# Reading a Binder Against Ribonuclease VapC, One Substitution at a Time

Let's start with the surface the binder covers. Our target is a ribonuclease VapC from the Terrabacteria group, the toxin half of a toxin-antitoxin pair. The patch combines helix faces with exposed loops. It has greasy spots, several acidic side chains, a few arginines and histidines, and loop backbone that can take part in hydrogen bonds.

Target sequence: MKLVDANVLLYAVDRGAEHHRVAKAWLDAAIAGPETVLMPWVSLLAFVRLVTHPSVYEHPLQVGQALDVVDGWLAAAAVVAPEPDARHAARLRELLDATGRGGNLVNDAHLAALALAHRASVVTFHSDFGRFPGVTWERPD

On the target's helices, the patch includes Leu10, Tyr11, Arg49, Leu50, Asn104, Leu105, Asp108, Asp128 and Arg131. Its loops contribute Ala17 to His19, His53 to Glu58, Arg101 and His126.

The binder is a 63-residue minibinder with two helices joined by a short loop. The model finds no reliable placement for the starting design, so at first we have no contacts to read.

Starting binder: NRFKYTEEEYEALLKFLRKKQQAILKKMEEGEGDSEELQAEFDALIDRYDELEDELEELRRSQ

The two are predicted to dock like this:
């Protein structure tokens, strides 16, 4: 299983991003493929917030357009939006205790905890997931 | 006057913050610098942009 970070979703939609072609090719192949693609709502909400934000993009999407993209992803047979289970807070504690830090790492620890629960690899262009014990991650190539 | 800037000054500040944000995004894509520091700066600029945009909207409603 693959669990998708928001930056992959953003680059896949943003034709002006340096990583656009790699992210789009990876995402299209993953959605069309046999392996489950986990798109957590924390990543989907980050996508919607940023792709519609005029500080980030000169020509942002309208909210309706951003939500149409999300609808398209969630309609794919391979795509599932996972929810935290009853052990999620305990996993967060273990992951954040291992780093000794909170703040900006809390969102990444949330993704890491979801990935552990599903035995999934986190797919991201960031390398911060190496800090979380037992978490596998990969960069689209 | 309860507004710190004119309408034109608010618009110029918002454009400036967007340019700064685009520069941070480019650094993040290229893998330059500390990713945690860049993420914190990115988030802070979103917050600053939203604050100024809210003030500009209030200014426009007050006219």
């Amino acid at each position: 299983m693959k669990l998708v970070d928001a930056n992959v979703l953003l680059y896949a939609v943003d034709r002006g991003a340096e990583h656009h072609r790699v992210a789009k090719a990876w995402l299209d192949a993953a959605i069309a493929g046999p392996e489950t693609v986990l798109m957590p709502w924390v990543s989907l909400l980050a996508f919607v917030r940023l792709v519609t934000h005029p500080s980030v993009y000169e020509h942002p999407l309208q909210v309706g357009q951003a939500l149409d993209v999300v609808d398209g992803w969630l309609a794919a047979a391979a795509v599932v939006a996972p929810e935290p289970d009853a052990r999620h807070a305990a996993r967060l504690r273990e992951l954040l205790d291992a780093t000794g830090r909170g703040g900006n790492l809390v969102n990444d620890a949330h993704l890491a905890a979801l990935a552990l629960a599903h035995r999934a690899s986190v797919v991201t262009f960031h390398s911060d997931f190496g800090r979380f014990p037992g978490v596998t991650w990969e960069r689209p190539d | 006057n309860r507004f710190k800037y004119t309408e034109e000054e608010y618009e110029a500040l918002l454009k400036f913050l967007r340019k700064k944000q685009q520069a941070i995004l480019k650094k993040m894509e290229e893998g330059e610098g500390d990713s945690e520091e860049l993420q914190a700066e990115f988030d802070a600029l979103i917050d600053r942009y939203d604050e100024l945009e809210d003030e500009l909207e209030e200014l426009r409603r007050s006219q």

Structures and outcomes here are all computed, not measured, and any of them may be wrong. Each trial is compared with the current lead, the best design so far.

## Trial 1: E30H and I46S

Two substitutions come together: E30H, late in the binder's first helix, and I46S, in its second. The pair is computed to be unfavorable, and the starting design remains the current lead. Glu30 gives up a negative charge for an imidazole ring, and Ile46 gives up a greasy side chain for a small polar one. Neither design has a dependable pose, so the contacts cannot tell us why, or which change matters more.

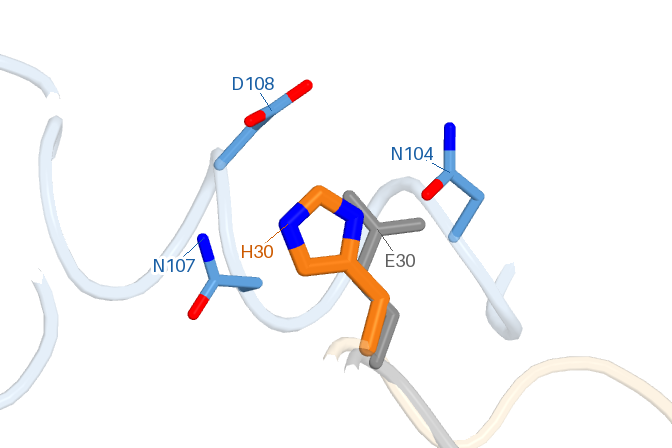
Close-up of E30H, with the old binder laid onto the new pose: old side chain gray, new one orange, and target residues Asn104, Asn107 and Asp108 blue. The close-ups each come from a single predicted structure, whose polar contacts are dashed; the discussion ignores those that don't recur across predictions.

## Trial 2: Y49W

Here a single substitution, Y49W, swaps one aromatic for a larger one on the binder's second helix. It is favored by the calculation and becomes the current lead. Now there is a pose to examine: Trp49 lies against the target's His53, Pro54 and Ser55. The broad aromatic ring probably suits this loop, though Tyr49 had no trustworthy pose to compare it with.

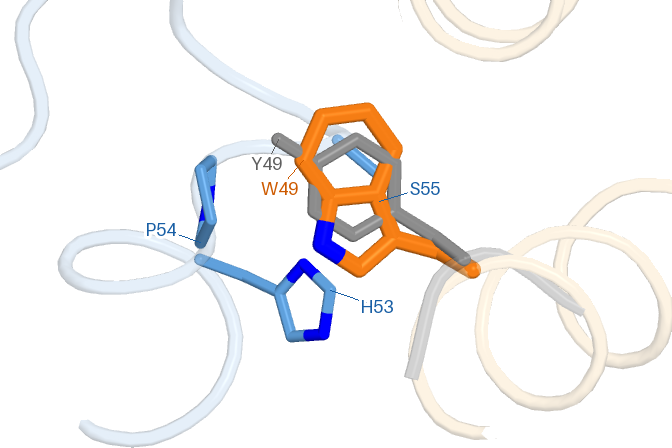
Close-up of Y49W beside target residues His53, Pro54 and Ser55.

## Trial 3: R18D, Q22E and F42I

This trial changes three positions: R18D and Q22E on the first helix, and F42I on the second. The modelled interaction gets much weaker, and the current lead stays. In that lead, Arg18 hydrogen-bonds to the backbone of the target's Pro54 and rests against Ser55 and Glu58. Gln22 only grazes Val56, while Phe42 covers Leu50 and Val56. With all three changed, no reliable pose remains. Reversing the charge near the target's Glu58 may hurt, but the trial cannot separate the three effects.

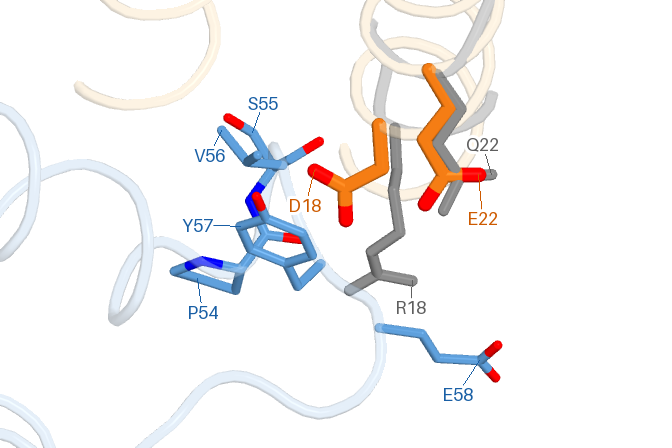
Close-up of R18D and Q22E, with the variant laid onto the earlier design's pose, beside target residues Pro54, Ser55, Val56, Tyr57 and Glu58.

## Trial 4: L25D

L25D puts an acid on the first helix in place of a greasy side chain. It is strongly disfavored by the calculation and is not carried forward. Leu25 makes only light contact with the target's Val56, yet with Asp25 the confident pose is gone. A likely reason is polarity: a charged group is a poor neighbor for valine.

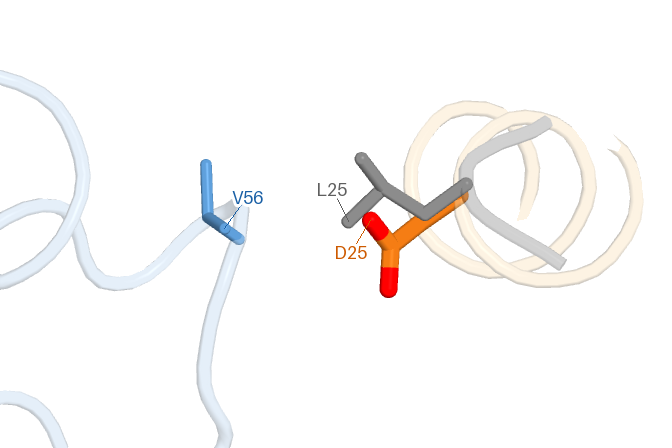
Close-up of L25D beside target residue Val56.

## Trial 5: R18E

We return to position 18, this time alone, with R18E. The substitution is computed to be unfavorable, and the current lead keeps Arg18. The arginine's hydrogen bond to the Pro54 backbone and its contacts with Ser55 and Glu58 have no confident replacement. As an inference, a second acid near the target's Glu58 brings repulsion where arginine brought attraction.

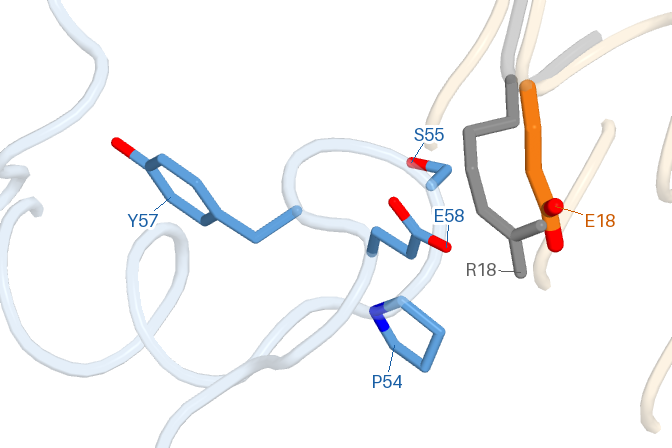
Close-up of R18E beside target residues Pro54, Ser55, Tyr57 and Glu58.

## Trial 6: S35R

S35R sits at the start of the second helix, facing acidic target residues. The calculation scores it about level with the current lead, which therefore keeps Ser35. The serine hydrogen-bonds to the target's Asp128. Arg35 instead forms salt bridges with Asp108 and Asp128 and also lies along His126. The charges match well, but the contacts don't explain why so much new interaction brings no predicted gain.

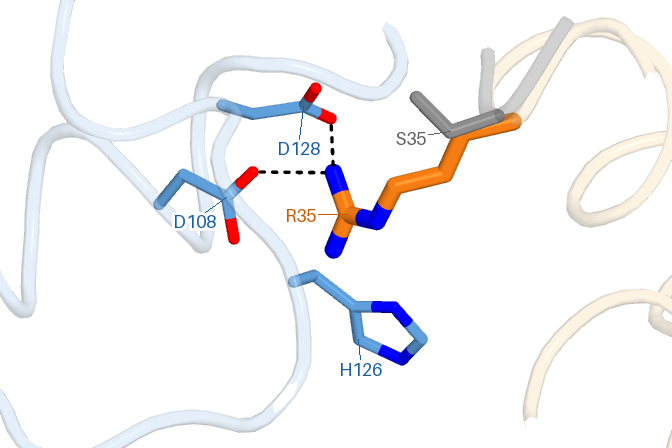
Close-up of S35R beside target residues Asp108, His126 and Asp128.

## Trial 7: E30R, S35R and E36Y

S35R returns, now with E30R and E36Y. The trio is computed to be highly favorable, and all three enter the current lead. Glu30 had sat near the target's Glu18, like charge facing like; Arg30 forms a salt bridge there. Arg35 now hydrogen-bonds to His126 and lies against it.

Glu36 gives up salt bridges with the target's Arg101 and Arg131. In exchange, Tyr36 covers Asn104, Leu105, Asp128 and Arg131 and hydrogen-bonds to Asp108, while its backbone bonds to Asn104. Better charge matching at position 30 and a wider aromatic surface at 36 may both help. Since S35R alone was neutral, the gain probably needs the others, but their shares are unknown.

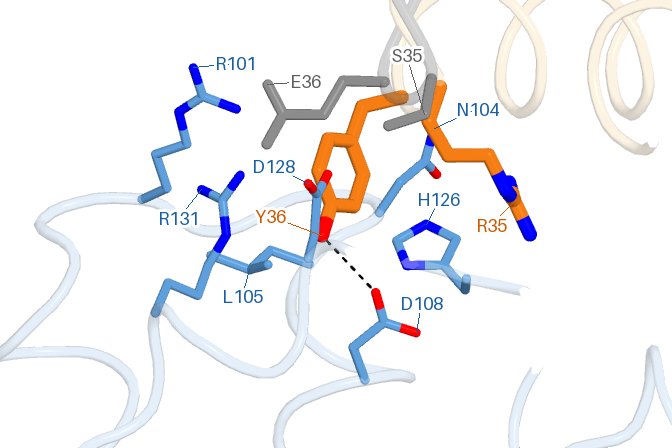
Close-up of S35R and E36Y beside target residues Arg101, Asn104, Leu105, Asp108, His126, Asp128 and Arg131.

## Trial 8: Q21H

Q21H places a ring on the first helix, close to the target's Ser55. The modelled interaction gets weaker, and Gln21 stays. Gln21 hydrogen-bonds to Ser55 and touches both Ser55 and Val56. His21 keeps the Ser55 bond and adds one to that residue's backbone, but leaves Val56. On hydrogen bonds alone this looks like an improvement, so the contacts don't account for the result.

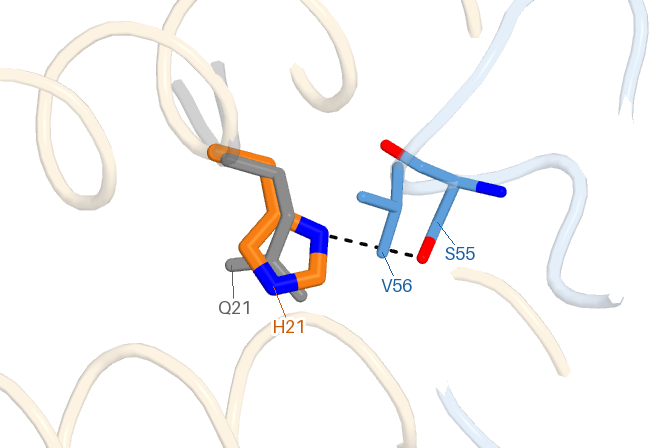
Close-up of Q21H beside target residues Ser55 and Val56.

## Trial 9: M28W and E29R

Two neighbors near the end of the first helix change here, M28W and E29R. Together they are strongly disfavored by the calculation, and the current lead stands. Met28 merely brushes the target's Tyr11. Glu29 does far more: it rests against Tyr11, Ala17, Glu18 and His19, its side chain hydrogen-bonds to the backbone of Glu18 and His19, and its own backbone bonds to His19. The variant has no dependable pose. Losing Glu29's network is a plausible cause, but the bulky tryptophan is not ruled out.

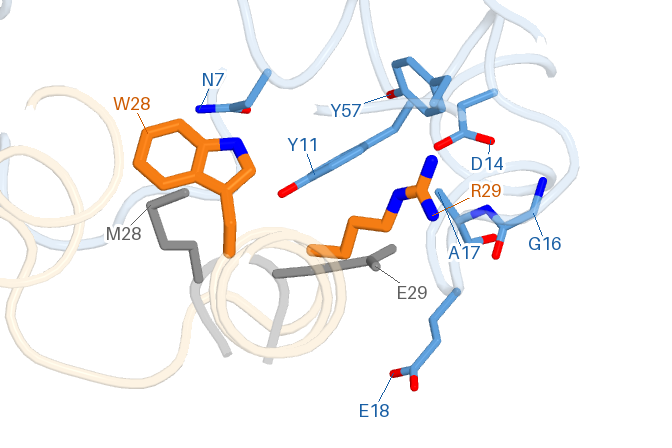
Close-up of M28W and E29R, with the variant laid onto the earlier design's pose, beside target residues Asn7, Tyr11, Asp14, Gly16, Ala17, Glu18 and Tyr57.

## Trial 10: E29L

Now position 29 changes alone, with E29L. The substitution is computed to be unfavorable, and Glu29 remains. Leu29 sits against the target's Asn7, Leu10 and Tyr11, with a backbone hydrogen bond to Asn7, and the loop contacts at Ala17 to His19 disappear. Elsewhere, Arg30 no longer lies against Glu18, and Tyr36 loses its bond to Asp108 and its contact with Asp128. Leucine's side chain cannot hydrogen-bond to the loop backbone as glutamate's does, which probably contributes.

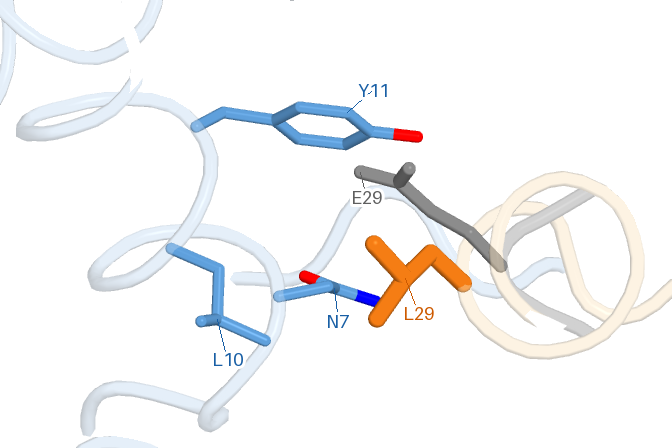
Close-up of E29L, with the old binder laid onto the new pose, beside target residues Asn7, Leu10 and Tyr11.

## Trial 11: Q21N

Q21N shortens the side chain at position 21 while keeping its amide. It is favored by the calculation, and Asn21 joins the current lead. The hydrogen bond to the target's Ser55 survives, while the packing against Ser55 and Val56 is lost. The smaller amide may simply fit more easily, but the contact list, which shrinks, does not show why the prediction improves.

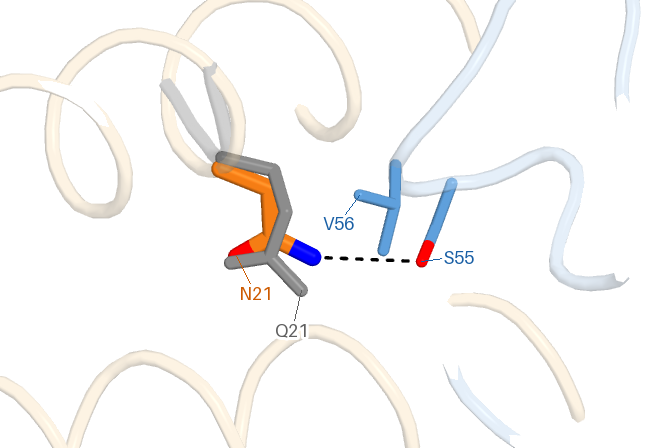
Close-up of Q21N beside target residues Ser55 and Val56.

## Trial 12: R35I and W49F

This trial pairs R35I with W49F, both on the second helix. The pair is computed to be unfavorable, and neither is kept. In the current lead, Arg35 has salt bridges with the target's Asp108 and Asp128 and a hydrogen bond to His126; Ile35 only rests against His126. Phe49 keeps Pro54 and Ser55 but loses His53, and Tyr36 loses a hydrogen bond to Asp128. An uncharged side chain facing two aspartates is a likely weakness, though the trial does not isolate it.

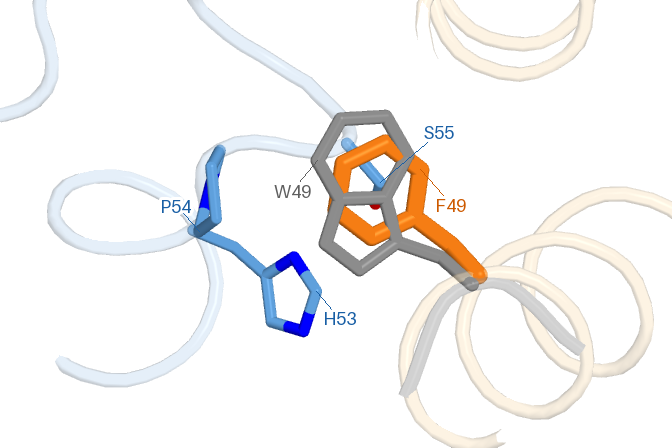
Close-up of W49F beside target residues His53, Pro54 and Ser55.

## Trial 13: F16A, W49Y and S62A

W49Y restores the original tyrosine, accompanied by F16A and S62A. The calculation sees essentially no change, so the current lead keeps Trp49. Tyr49 still lies against the target's Pro54 and Ser55, without His53. Positions 16 and 62 have no steady target contact before or after. Tyrosine may be nearly as good here as tryptophan, but the two companions could be hiding a difference.

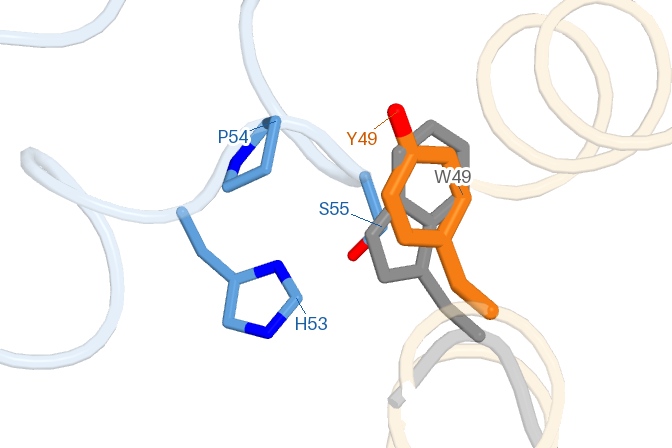
Close-up of W49Y beside target residues His53, Pro54 and Ser55.

## Trial 14: Q39E

Q39E adds a negative charge in the middle of the second helix. The prediction hardly moves, and Gln39 stays. Gln39 rests against the target's Asn104, whereas Glu39 makes only faint contact with Asn104 and His126. Both are small, local interactions, which fits a level result.

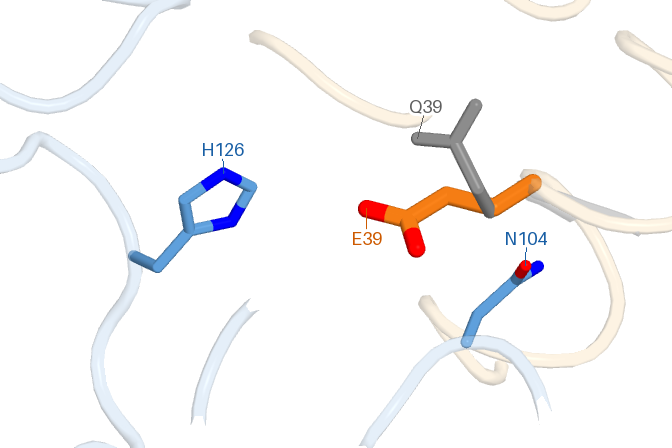
Close-up of Q39E beside target residues Asn104 and His126.

## Trial 15: F42L

F42L replaces an aromatic with a smaller greasy side chain. The modelled interaction gets stronger, and Leu42 enters the current lead. Phe42 covered the target's Leu50 and Val56; Leu42 just skims Leu50. Meanwhile, Asn21 gains a hydrogen bond to the Ser55 backbone, and Leu25 settles against Val56. Perhaps the smaller residue lets its neighbors sit closer.

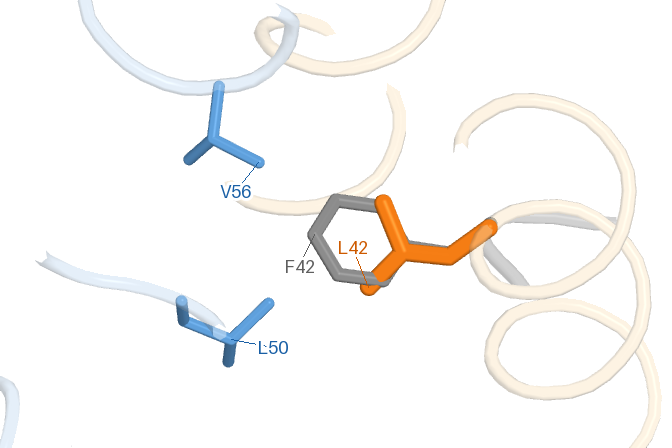
Close-up of F42L beside target residues Leu50 and Val56.

## Trial 16: I46S and E53T

I46S reappears, now with E53T farther along the second helix. The pair is computed to be highly unfavorable, and the current lead holds. Ile46 lies against the target's Arg49 and His53. Ser46 keeps His53 and gains a hydrogen bond to Ser55, but loses Arg49. Glu53's faint contact with Pro54 vanishes, as does Asp50's hydrogen bond to His53. Losing greasy surface at 46 may matter most, though E53T clouds the reading.

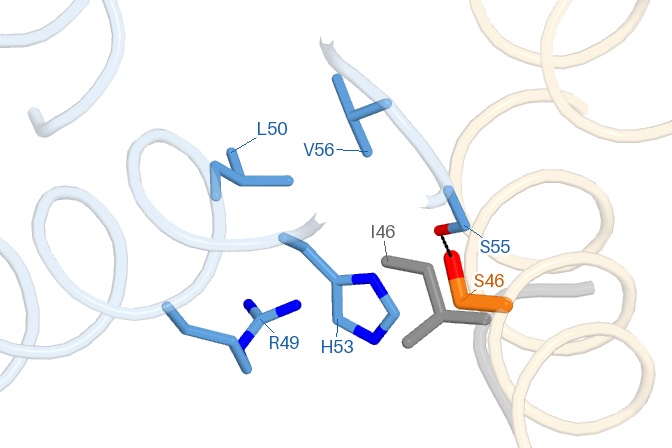
Close-up of I46S beside target residues Arg49, Leu50, His53, Ser55 and Val56.

## Trial 17: D34Q

D34Q lies in the loop between the binder's helices. It is disfavored by the calculation, and Asp34 stays. Asp34 has only marginal contact with the target's Arg101, while Gln34 hydrogen-bonds to Arg131. Arg35 gains a salt bridge with Asp5 and Asp47 one with Arg49. However, Arg35 loses its salt bridge with Asp128, and Tyr36 loses its bond to Asp108 and its contact with Asp128. The new bonds probably don't repay that disruption.

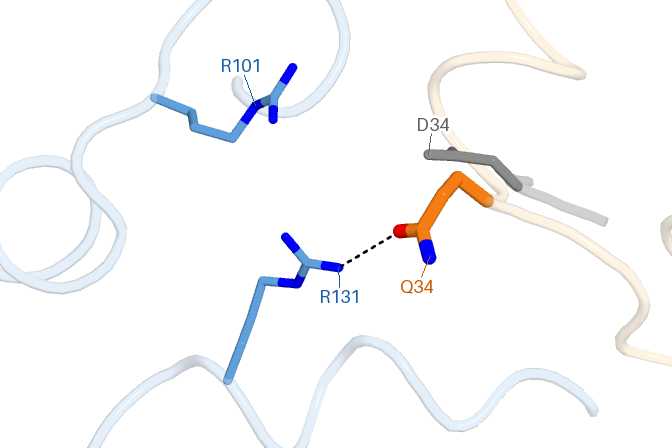
Close-up of D34Q beside target residues Arg101 and Arg131.

## Trial 18: L25M and L45N

L25M and L45N change one residue on each helix. Together they are computed to be favorable, and both join the current lead. Met25 stays against the target's Val56, as Leu25 did, and position 45 has no steady target contact either way. Ile46 now reaches Val56 too, while Asn21 loses its bond to the Ser55 backbone. Methionine keeps the greasy match with valine, but the trial cannot say which substitution brings the gain.

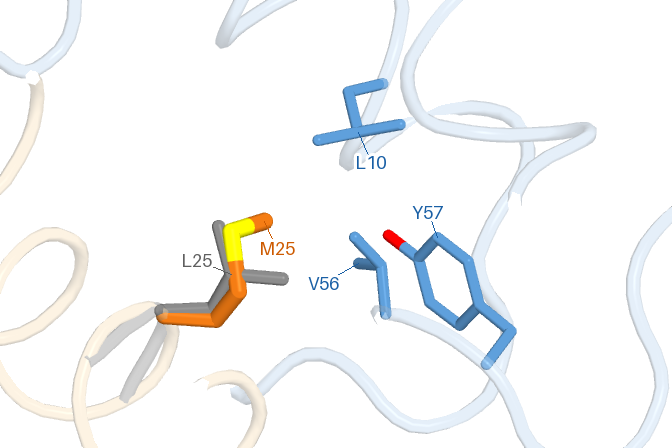
Close-up of L25M beside target residues Leu10, Val56 and Tyr57.

## The best design and what this target wants

The current lead after Trial 18 is the best overall, predicted to be far better than the start, with a confident modelled interface. It carries Q21N, L25M, E30R, S35R, E36Y, F42L, L45N and Y49W.

Final binder: NRFKYTEEEYEALLKFLRKKNQAIMKKMERGEGDRYELQAELDANIDRWDELEDELEELRRSQ

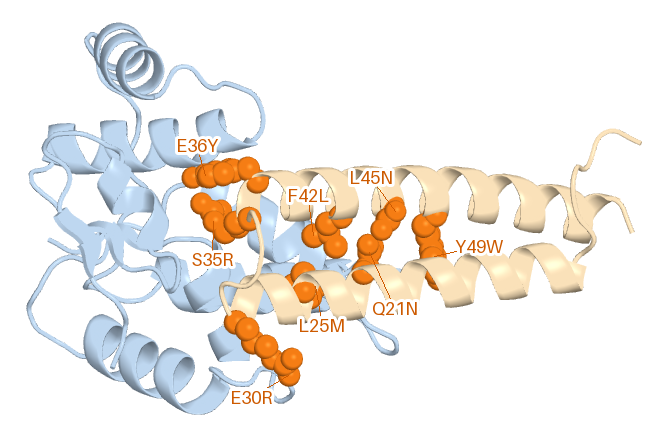
The whole final complex, with the target pale blue, the binder pale orange, and the side chains that differ from the start shown as orange spheres.

On the first helix, the predictions favor a positive charge at 18, where both acids tried fare badly. They favor a compact amide at 21 over histidine, and a greasy side chain at 25 rather than an acid. Glutamate at 29 holds the target's Ala17 to His19 loop, and leucine does not replace it. Arginine at 30 pairs sensibly with the target's Glu18, though its benefit was never isolated.

On the second helix, arginine at 35 and tyrosine at 36 address the target's Asp108 and Asp128. Arginine at 35 was neutral alone, so its value seems to depend on its surroundings. Position 42 favors leucine over phenylalanine. Position 46 probably wants a greasy residue, since serine was in a losing pair twice. Position 49 wants an aromatic, with tryptophan and tyrosine close. Asp43 and Asp50 pair with the target's Arg49 and His53 in the final model, but neither was tested.

What the predictions advise against is acid near the target's Glu58 or Val56, and changes in the connecting loop that disturb positions 35 and 36. They also warn against counting contacts: Asn21 and Leu42 both touch less of the target than the residues they replaced, yet both are predicted to bind better.